# Changes to a minibinder against uridine kinase

The target was uridine kinase: MPEVVGVEEALARASRLSLAASAGGERFVLGLVGPPGVGKSTFARALMESLGGQVCAALFAMDGFHLAHEVLSARGDVDCKGAPETFDAEGYVNLLRRLRARDEEVVWAPVYERSLHNGVAGAVELPASVSFLVTEGNYLLLDSGAWVKVRGLLDEVWFVQGDESVRVQRLAQRHQLHGRSAEAALERATRGVDAQNAVLVTATRDRADLVVDVRGWECTVC

The starting minibinder was: SDNPVIRSVEFDGERYELRDPAAFREGQDEFFDAASLLAKAVDEGKSEEEIRELFREYREEHGSESPVTANALALALSLVRAR

Predicted structure:
Amino acid sequence: MPEVVGVEEALARASRLSLAASAGGERFVLGLVGPPGVGKSTFARALMESLGGQVCAALFAMDGFHLAHEVLSARGDVDCKGAPETFDAEGYVNLLRRLRARDEEVVWAPVYERSLHNGVAGAVELPASVSFLVTEGNYLLLDSGAWVKVRGLLDEVWFVQGDESVRVQRLAQRHQLHGRSAEAALERATRGVDAQNAVLVTATRDRADLVVDVRGWECTVC
Amino acid sequence: SDNPVIRSVEFDGERYELRDPAAFREGQDEFFDAASLLAKAVDEGKSEEEIRELFREYREEHGSESPVTANALALALSLVRAR
């Protein structure tokens, strides 16, 4: 059973790990996992902000590896977008391998652009000089398919645990913002693909090195 | 943008803290029934006051006191604010 800590303690741990990586010359890759809507990308940004300029650090996300919307549409898979099989998981694994090898001057990661419903290649610069990398994604601890290869490429993986009411509200609001009715947003956030994916991700919690409890933590970055 | 999430609701003089994970356990029909009713009202353009009145009527009809339905109210109000 992984230790459970609050945000302040987690941020202090990240600071120590990043300083050790900088001093020791070995790259450290931290993974952040959590169910959809829990606020893992918000926590990731807060973590990066807490490091400030004291260390050379960079953040990249699994979400940039979504299969293209046109591909999903052609396969009839748009309704399950976000599920593990709707990502280029081998592409993400390959990116992690390149980052571990650290023998390219710069590696470029994609970013997911919600307004385009697609990933954008060449969006995130990850130079070899960066000693501390943070990556976040739902499936970093999943033990099926290509995802099983991810854990061995990360030095630590933290599971972000939050309020279920808040998570569901965020998901439903997001779906409504993107054009769904309140009824459809509710269904998707509580019974649909988001809920199904949340079950899969929550089942991986005990494989994490640390659980970060963000319940009650008020995010200041949007 | 920054729509605040609802972490507690007051109703009939009682305050319901919405942090209990059990309130959103899969298969809780009471939550889904209440949330579906209120979400439909959100889609119809109802105000927060109208949503609260529908919630009151629902609870009277079903005799519900549980925090599960308070979560349904919180969700509906959050969707009204995001509208």

Every structure and binding outcome here is a computational prediction, not a measured result.

## Helices 1 and 3 around target A182

The first mutant changed the binder's D to I at position 2 and D to Y at position 43. D2, in a loop, had no steady target contact. D43, on helix 1, lay against target S181 and A182 and hydrogen-bonded to the backbone of A182 and E183, close to E183's negative charge. Given these changes, the model expected greatly diminished binding. It could not place the binder confidently. Tyrosine probably could not reproduce aspartate's backbone bonds, though position 2 may also have mattered.

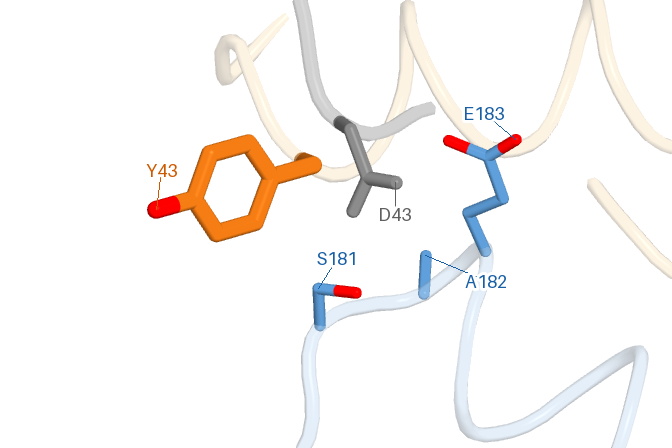
D to Y at position 43 beside target S181, A182 and E183, with the old side chain gray, the new one orange and target residues blue. Each close-up shows one of several predicted models, with close polar atoms joined by dashes; some don't hold up in repeat predictions, and the text doesn't count them.

The starting design remained the reference, the best design so far. The second mutant changed A to M at position 39, where alanine on helix 1 touched target A182 and E183. For this mutant, the predicted strength of binding stayed about level, and the change was not kept. Methionine also reached target L186, but binder F24 lost contact with target S165, perhaps offsetting the gain.

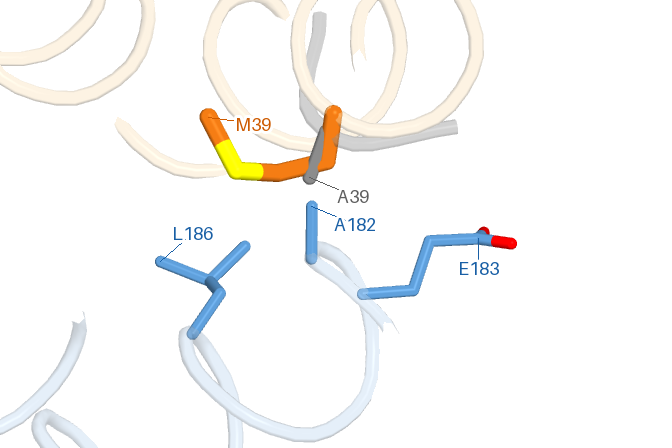
A to M at position 39, with target A182, E183 and L186.

The third mutant changed F to Y at position 32, A to S at position 35 and L to M at position 79. On helix 1, F32 touched target R191 and A35 touched target L186; on helix 3, L79 met target A172, Q173, Q176 and A182. For this binder, the combination helped predicted binding, and it became the reference. Y32 added contact with target L186 and a hydrogen bond to E187, while S35 stayed against target L186. M79 lost target Q173 but gained a backbone hydrogen bond with Q176. The new bonds or methionine's flexibility may have helped, but no single change could be credited.

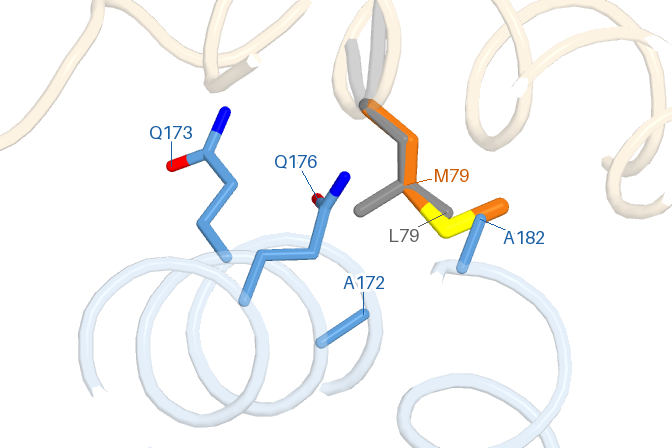
L to M at position 79, with target A172, Q173, Q176 and A182.

The fourth mutant paired A to M at position 39 with D to E at position 43. Both old residues contacted target A182 and E183, and D43 also touched target S181. With this pair, the model suggested, the binder might well bind far less avidly. M39 traded target E183 for L186, E43 bonded to the target backbone at A182 but no longer at E183, and binder M79 lost its bond with target Q176. Since M39 alone had earlier been predicted to be neutral, the likelier cause was glutamate, whose extra carbon may have misplaced its acidic group.

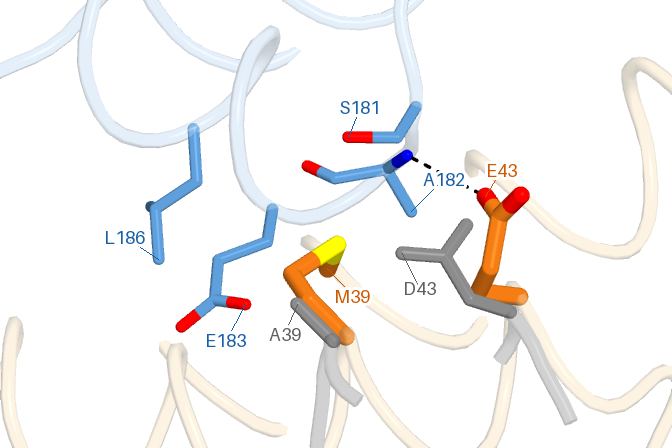
D to E at position 43 and A to M at position 39, with target S181, A182, E183 and L186.

## The N-terminal loop and the middle of helix 1

The fifth mutant changed S to G at position 1, R to L at position 7 and Y to F at position 32. S1 had no steady contact. R7, in a loop, formed salt bridges with target D163 and E218 and rested on V166, near the like-charged R170. Y32 touched target L186 and R191 and bonded to E187. This mutant was predicted to bind far less avidly than the reference. No reliable complex emerged. Leucine cannot form salt bridges, making position 7 a plausible but unisolated cause.

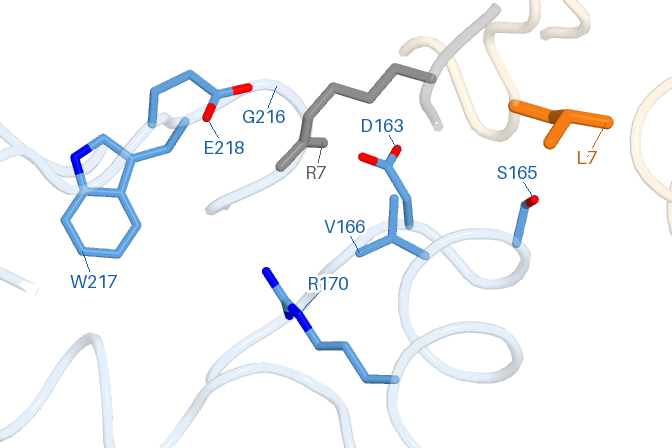
R to L at position 7, laid onto the reference's pose, near target D163, V166, R170 and E218.

The sixth mutant changed Y to R at position 32, S to D at position 35 and S to E at position 78. Y32 contacted target L186, E187 and R191, and S35 touched target L186. S78, on helix 3, met target Q169 and shared a backbone hydrogen bond with Q173. Given these changes, the model expected much weaker binding. It found no convincing arrangement, leaving no contacts to interpret. Arginine may have repelled target R191, and burying either new acid would probably have been costly, because charged groups must shed tightly held water.

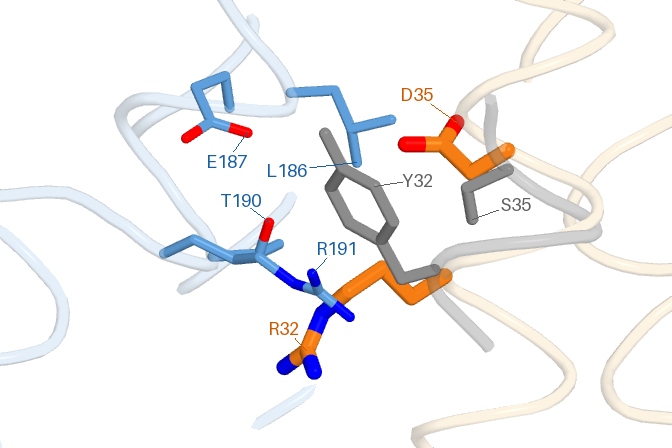
Y to R at position 32 and S to D at position 35, laid onto the reference's pose, with target L186, E187, T190 and R191.

## Along helix 1 and the end of helix 3

The seventh mutant changed R to K at position 19 and K to R at position 40. R19, in a loop, touched target D163, and K40, on helix 1, touched target E183. For this mutant, computed binding strength held about steady, so the reference stayed. K19 only grazed target D163 and R215, whereas R40 formed a salt bridge with target E183. Both changes preserved charge, and the gain at one site may have balanced the loss at the other.

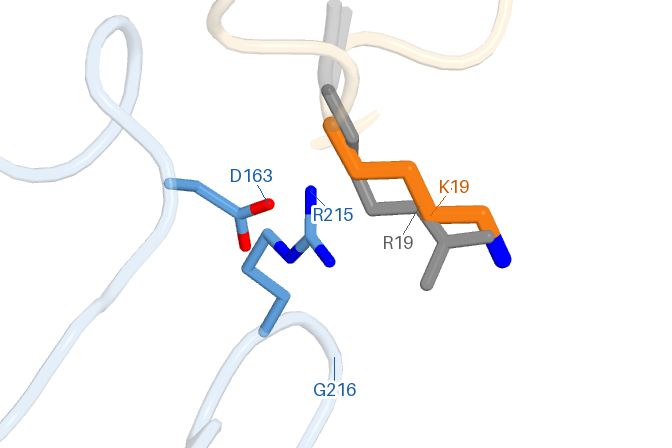
R to K at position 19, with target D163, R215 and G216.

The eighth mutant changed P to N at position 21 and Y to F at position 32. P21, early in helix 1, only brushed target E164, while Y32 contacted target L186, E187 and R191. For this binder, the pair helped modelled binding, and both changes were carried forward. N21 lay against target E164 and hydrogen-bonded to the backbone of G162 and E164. F32 kept target L186 and R191 but lost the bond to E187. Binder R19 gained a backbone bond with target R215, and binder F24 regained target S165. Asparagine's amide, which offers bonds that proline cannot, was a plausible explanation, although it was not tested alone.

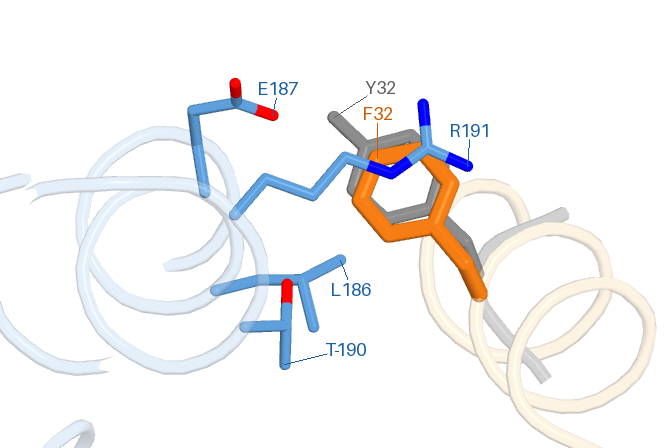
Y to F at position 32, with target L186, E187, T190 and R191.

The ninth mutant changed V to I at position 9, N to D at position 21 and M to F at position 79. V9, on strand 1, had no steady contact, N21 bonded to target G162 and E164, and M79 met target A172, Q176 and A182. With these changes, the prediction was that the binder might well bind less avidly. I9 stayed off the interface. D21 gained a salt bridge with target R215, but lost the G162 bond and sat near the negative D163. F79 additionally reached target A185, while binder L75 lost target V168 and binder S78 lost its bond with target Q173. Charge repulsion or crowding by the ring could have outweighed the gains.

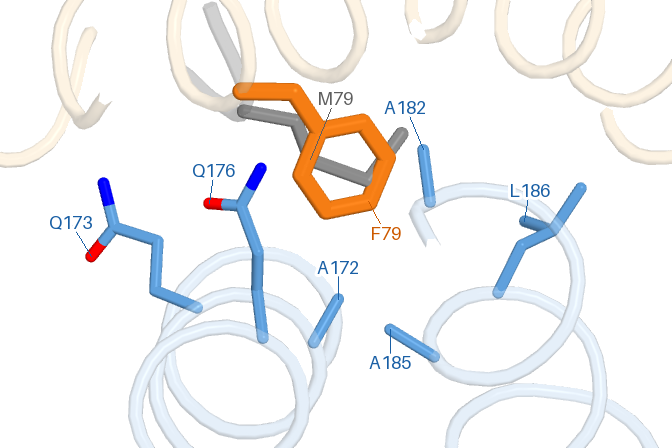
M to F at position 79, with target A172, Q176, A182 and A185 among its neighbors.

The tenth mutant changed S to L at position 36 and A to Q at position 82. S36, on helix 1, scarcely reached target L186, and A82, on helix 3, touched target Q173. The model rated this mutant likely to bind about as well as the reference, and it was set aside. L36 met target E183 and L186, and Q82 extended to target Q176 and L177. Binder A39 lost target E183 and binder S78 lost its bond with target Q173, so the larger side chains may mostly have redistributed contact.

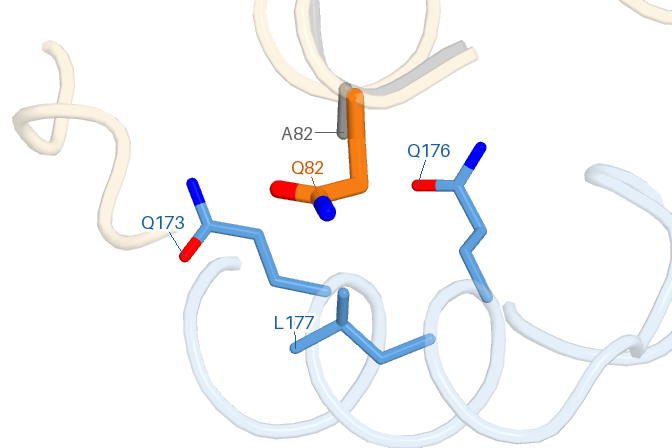
A to Q at position 82, with target Q173, Q176 and L177.

The eleventh mutant changed only A to M at position 39, where alanine still touched target A182 and E183. Given this change, the model expected improved binding, and the mutant became the reference. Methionine again added target L186. Binder F24 and F31 gained target V168 as binder L75 lost it, and binder D29 formed a salt bridge with target R191. The same change had been modelled as neutral in the starting design, so the value of this hydrophobic contact apparently depended on the surrounding binder, which now carried N21, S35 and M79.

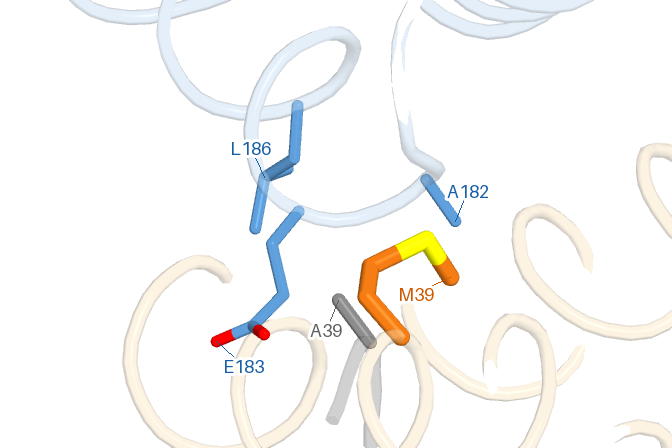
A to M at position 39, beside target A182, E183 and L186.

## The loops facing target D163 and other binder sites

The twelfth mutant changed L to R at position 18, a loop site that lightly touched target D163, S165 and Q169. For this mutant, the predicted strength of binding shrank sharply. R18 pressed against target D163 and S165 and hydrogen-bonded to S165. However, binder R7 lost its salt bridge with target D163, and binder N71 lost its bond to target S165. The new arginine seemed to compete for partners that were already engaged.

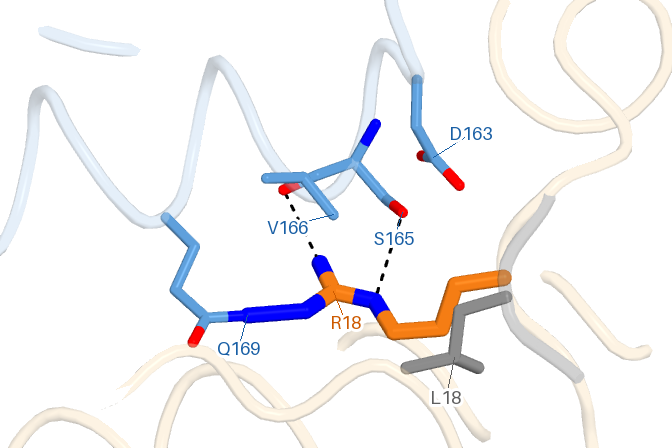
L to R at position 18, with target D163, S165, V166 and Q169.

The thirteenth mutant changed only R to L at position 7, where arginine bridged target D163 and E218 and rested on V166. For this binder, the change severely hindered computed binding. L7 merely skimmed target S165 and Q169. Binder N71 lost its bond to target S165, and binder A82 lost target Q173. Arginine's reach and positive charge probably anchored the loop and helped position helix 3, which would also account for the fifth mutant.

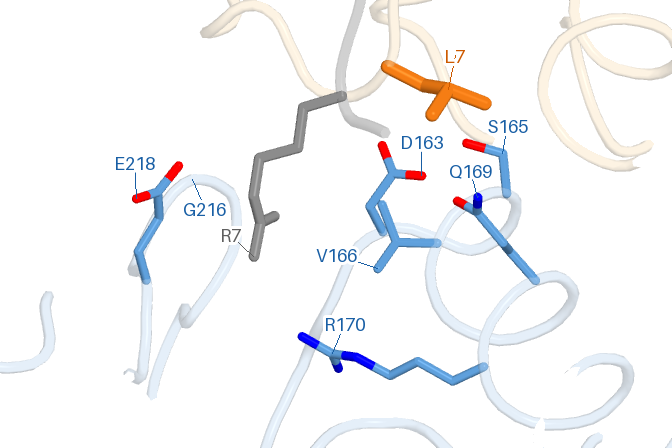
R to L at position 7, near target D163, S165, V166, Q169 and E218.

The fourteenth mutant changed L to F at position 18, F to H at position 32 and V to A at position 42. L18 grazed target D163, S165 and Q169, F32 touched target L186 and R191, and V42, on helix 1, touched target A182. With these changes, the modelled binder might well bind less avidly. F18 settled against target S165, H32 added hydrogen bonds to target T190 and R191, and A42 had no steady contact. Lost hydrophobic packing may have outweighed the new bonds, though the three effects could not be separated.

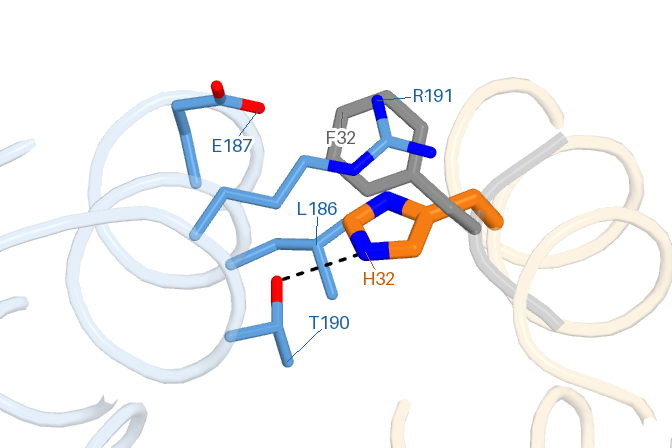
F to H at position 32, with target L186, E187, T190 and R191.

The fifteenth mutant changed R to K at position 15, a strand 2 site without steady target contact. It was predicted to bind about as well as the reference and was not kept. Lysine made no steady contact either, so this charge-preserving swap probably left the interface undisturbed.

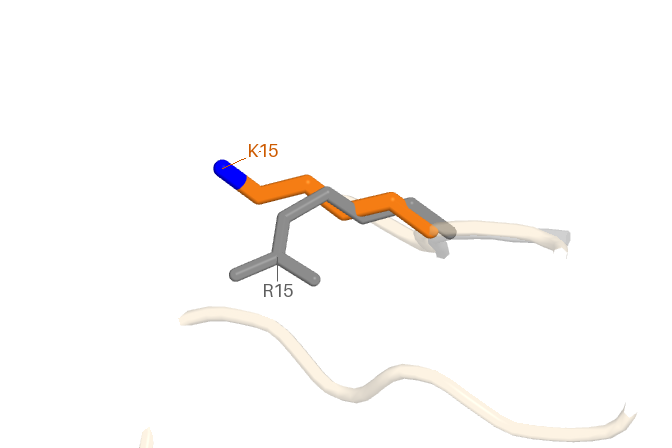
R to K at position 15, with no target residue near enough to draw.

The sixteenth mutant changed R to L at position 7, N to D at position 21 and D to E at position 29. R7 bridged target D163 and E218, N21 bonded to the target backbone at G162 and E164, and D29, on helix 1, paired with target R191. Given these changes, the model expected greatly diminished binding. It produced no dependable placement. Losing R7 had been very damaging alone and was probably sufficient here, leaving the other effects unclear.

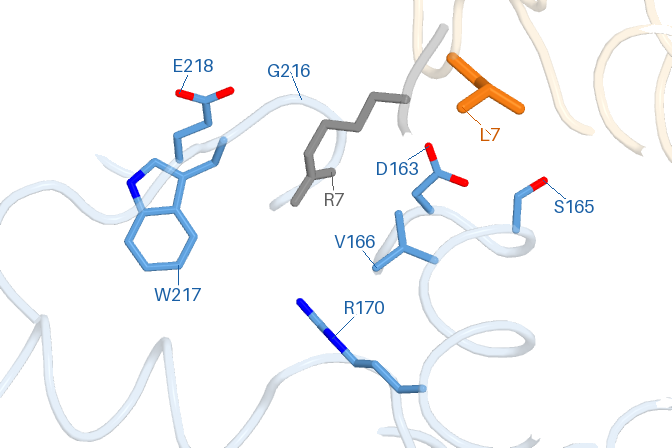
R to L at position 7, beside target D163, V166, R170 and E218.

## The whole interface

The best design was the eleventh mutant: SDNPVIRSVEFDGERYELRDNAAFREGQDEFFDASSLLMKAVDEGKSEEEIRELFREYREEHGSESPVTANALALALSMVRAR

It carried P to N at position 21, A to S at position 35, A to M at position 39 and L to M at position 79. Its interface was modelled with confidence, and its predicted binding was far better than the starting design's.

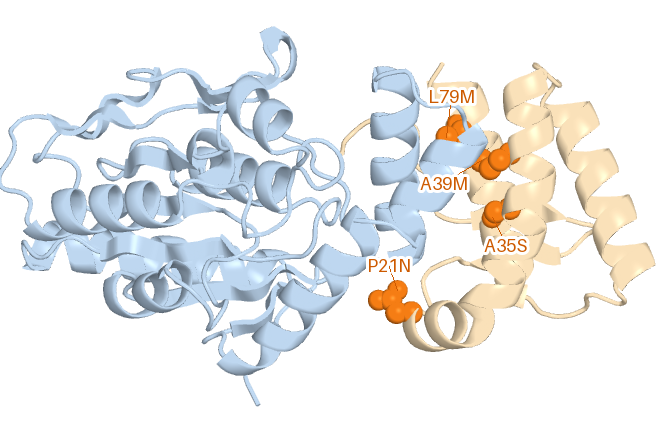
The final complex, with the target pale blue, the binder pale orange and side chains that differ from the start as orange spheres.

Around target D163, the predictions favored arginine at binder position 7, pairing with target D163 and E218, and a neutral amide at position 21, bonding to the target backbone. Around target A182 and L186, they favored a short acid at position 43, valine at 42 and, in the later background, methionine at 39. The best combination also placed phenylalanine at 32 against target L186 and R191, a small serine at 35, and a flexible methionine at 79 beside target Q176. Of these preferences, only those at 7 and 39 were isolated by single changes.

The predictions argued against leucine at position 7 and a competing arginine at 18. Less directly, they disfavored longer side chains at 43 and new acids at 21, 35 or 78. They favored adding contacts while preserving the salt bridges of binder R7 and the hydrogen bonds of binder D43 and N71.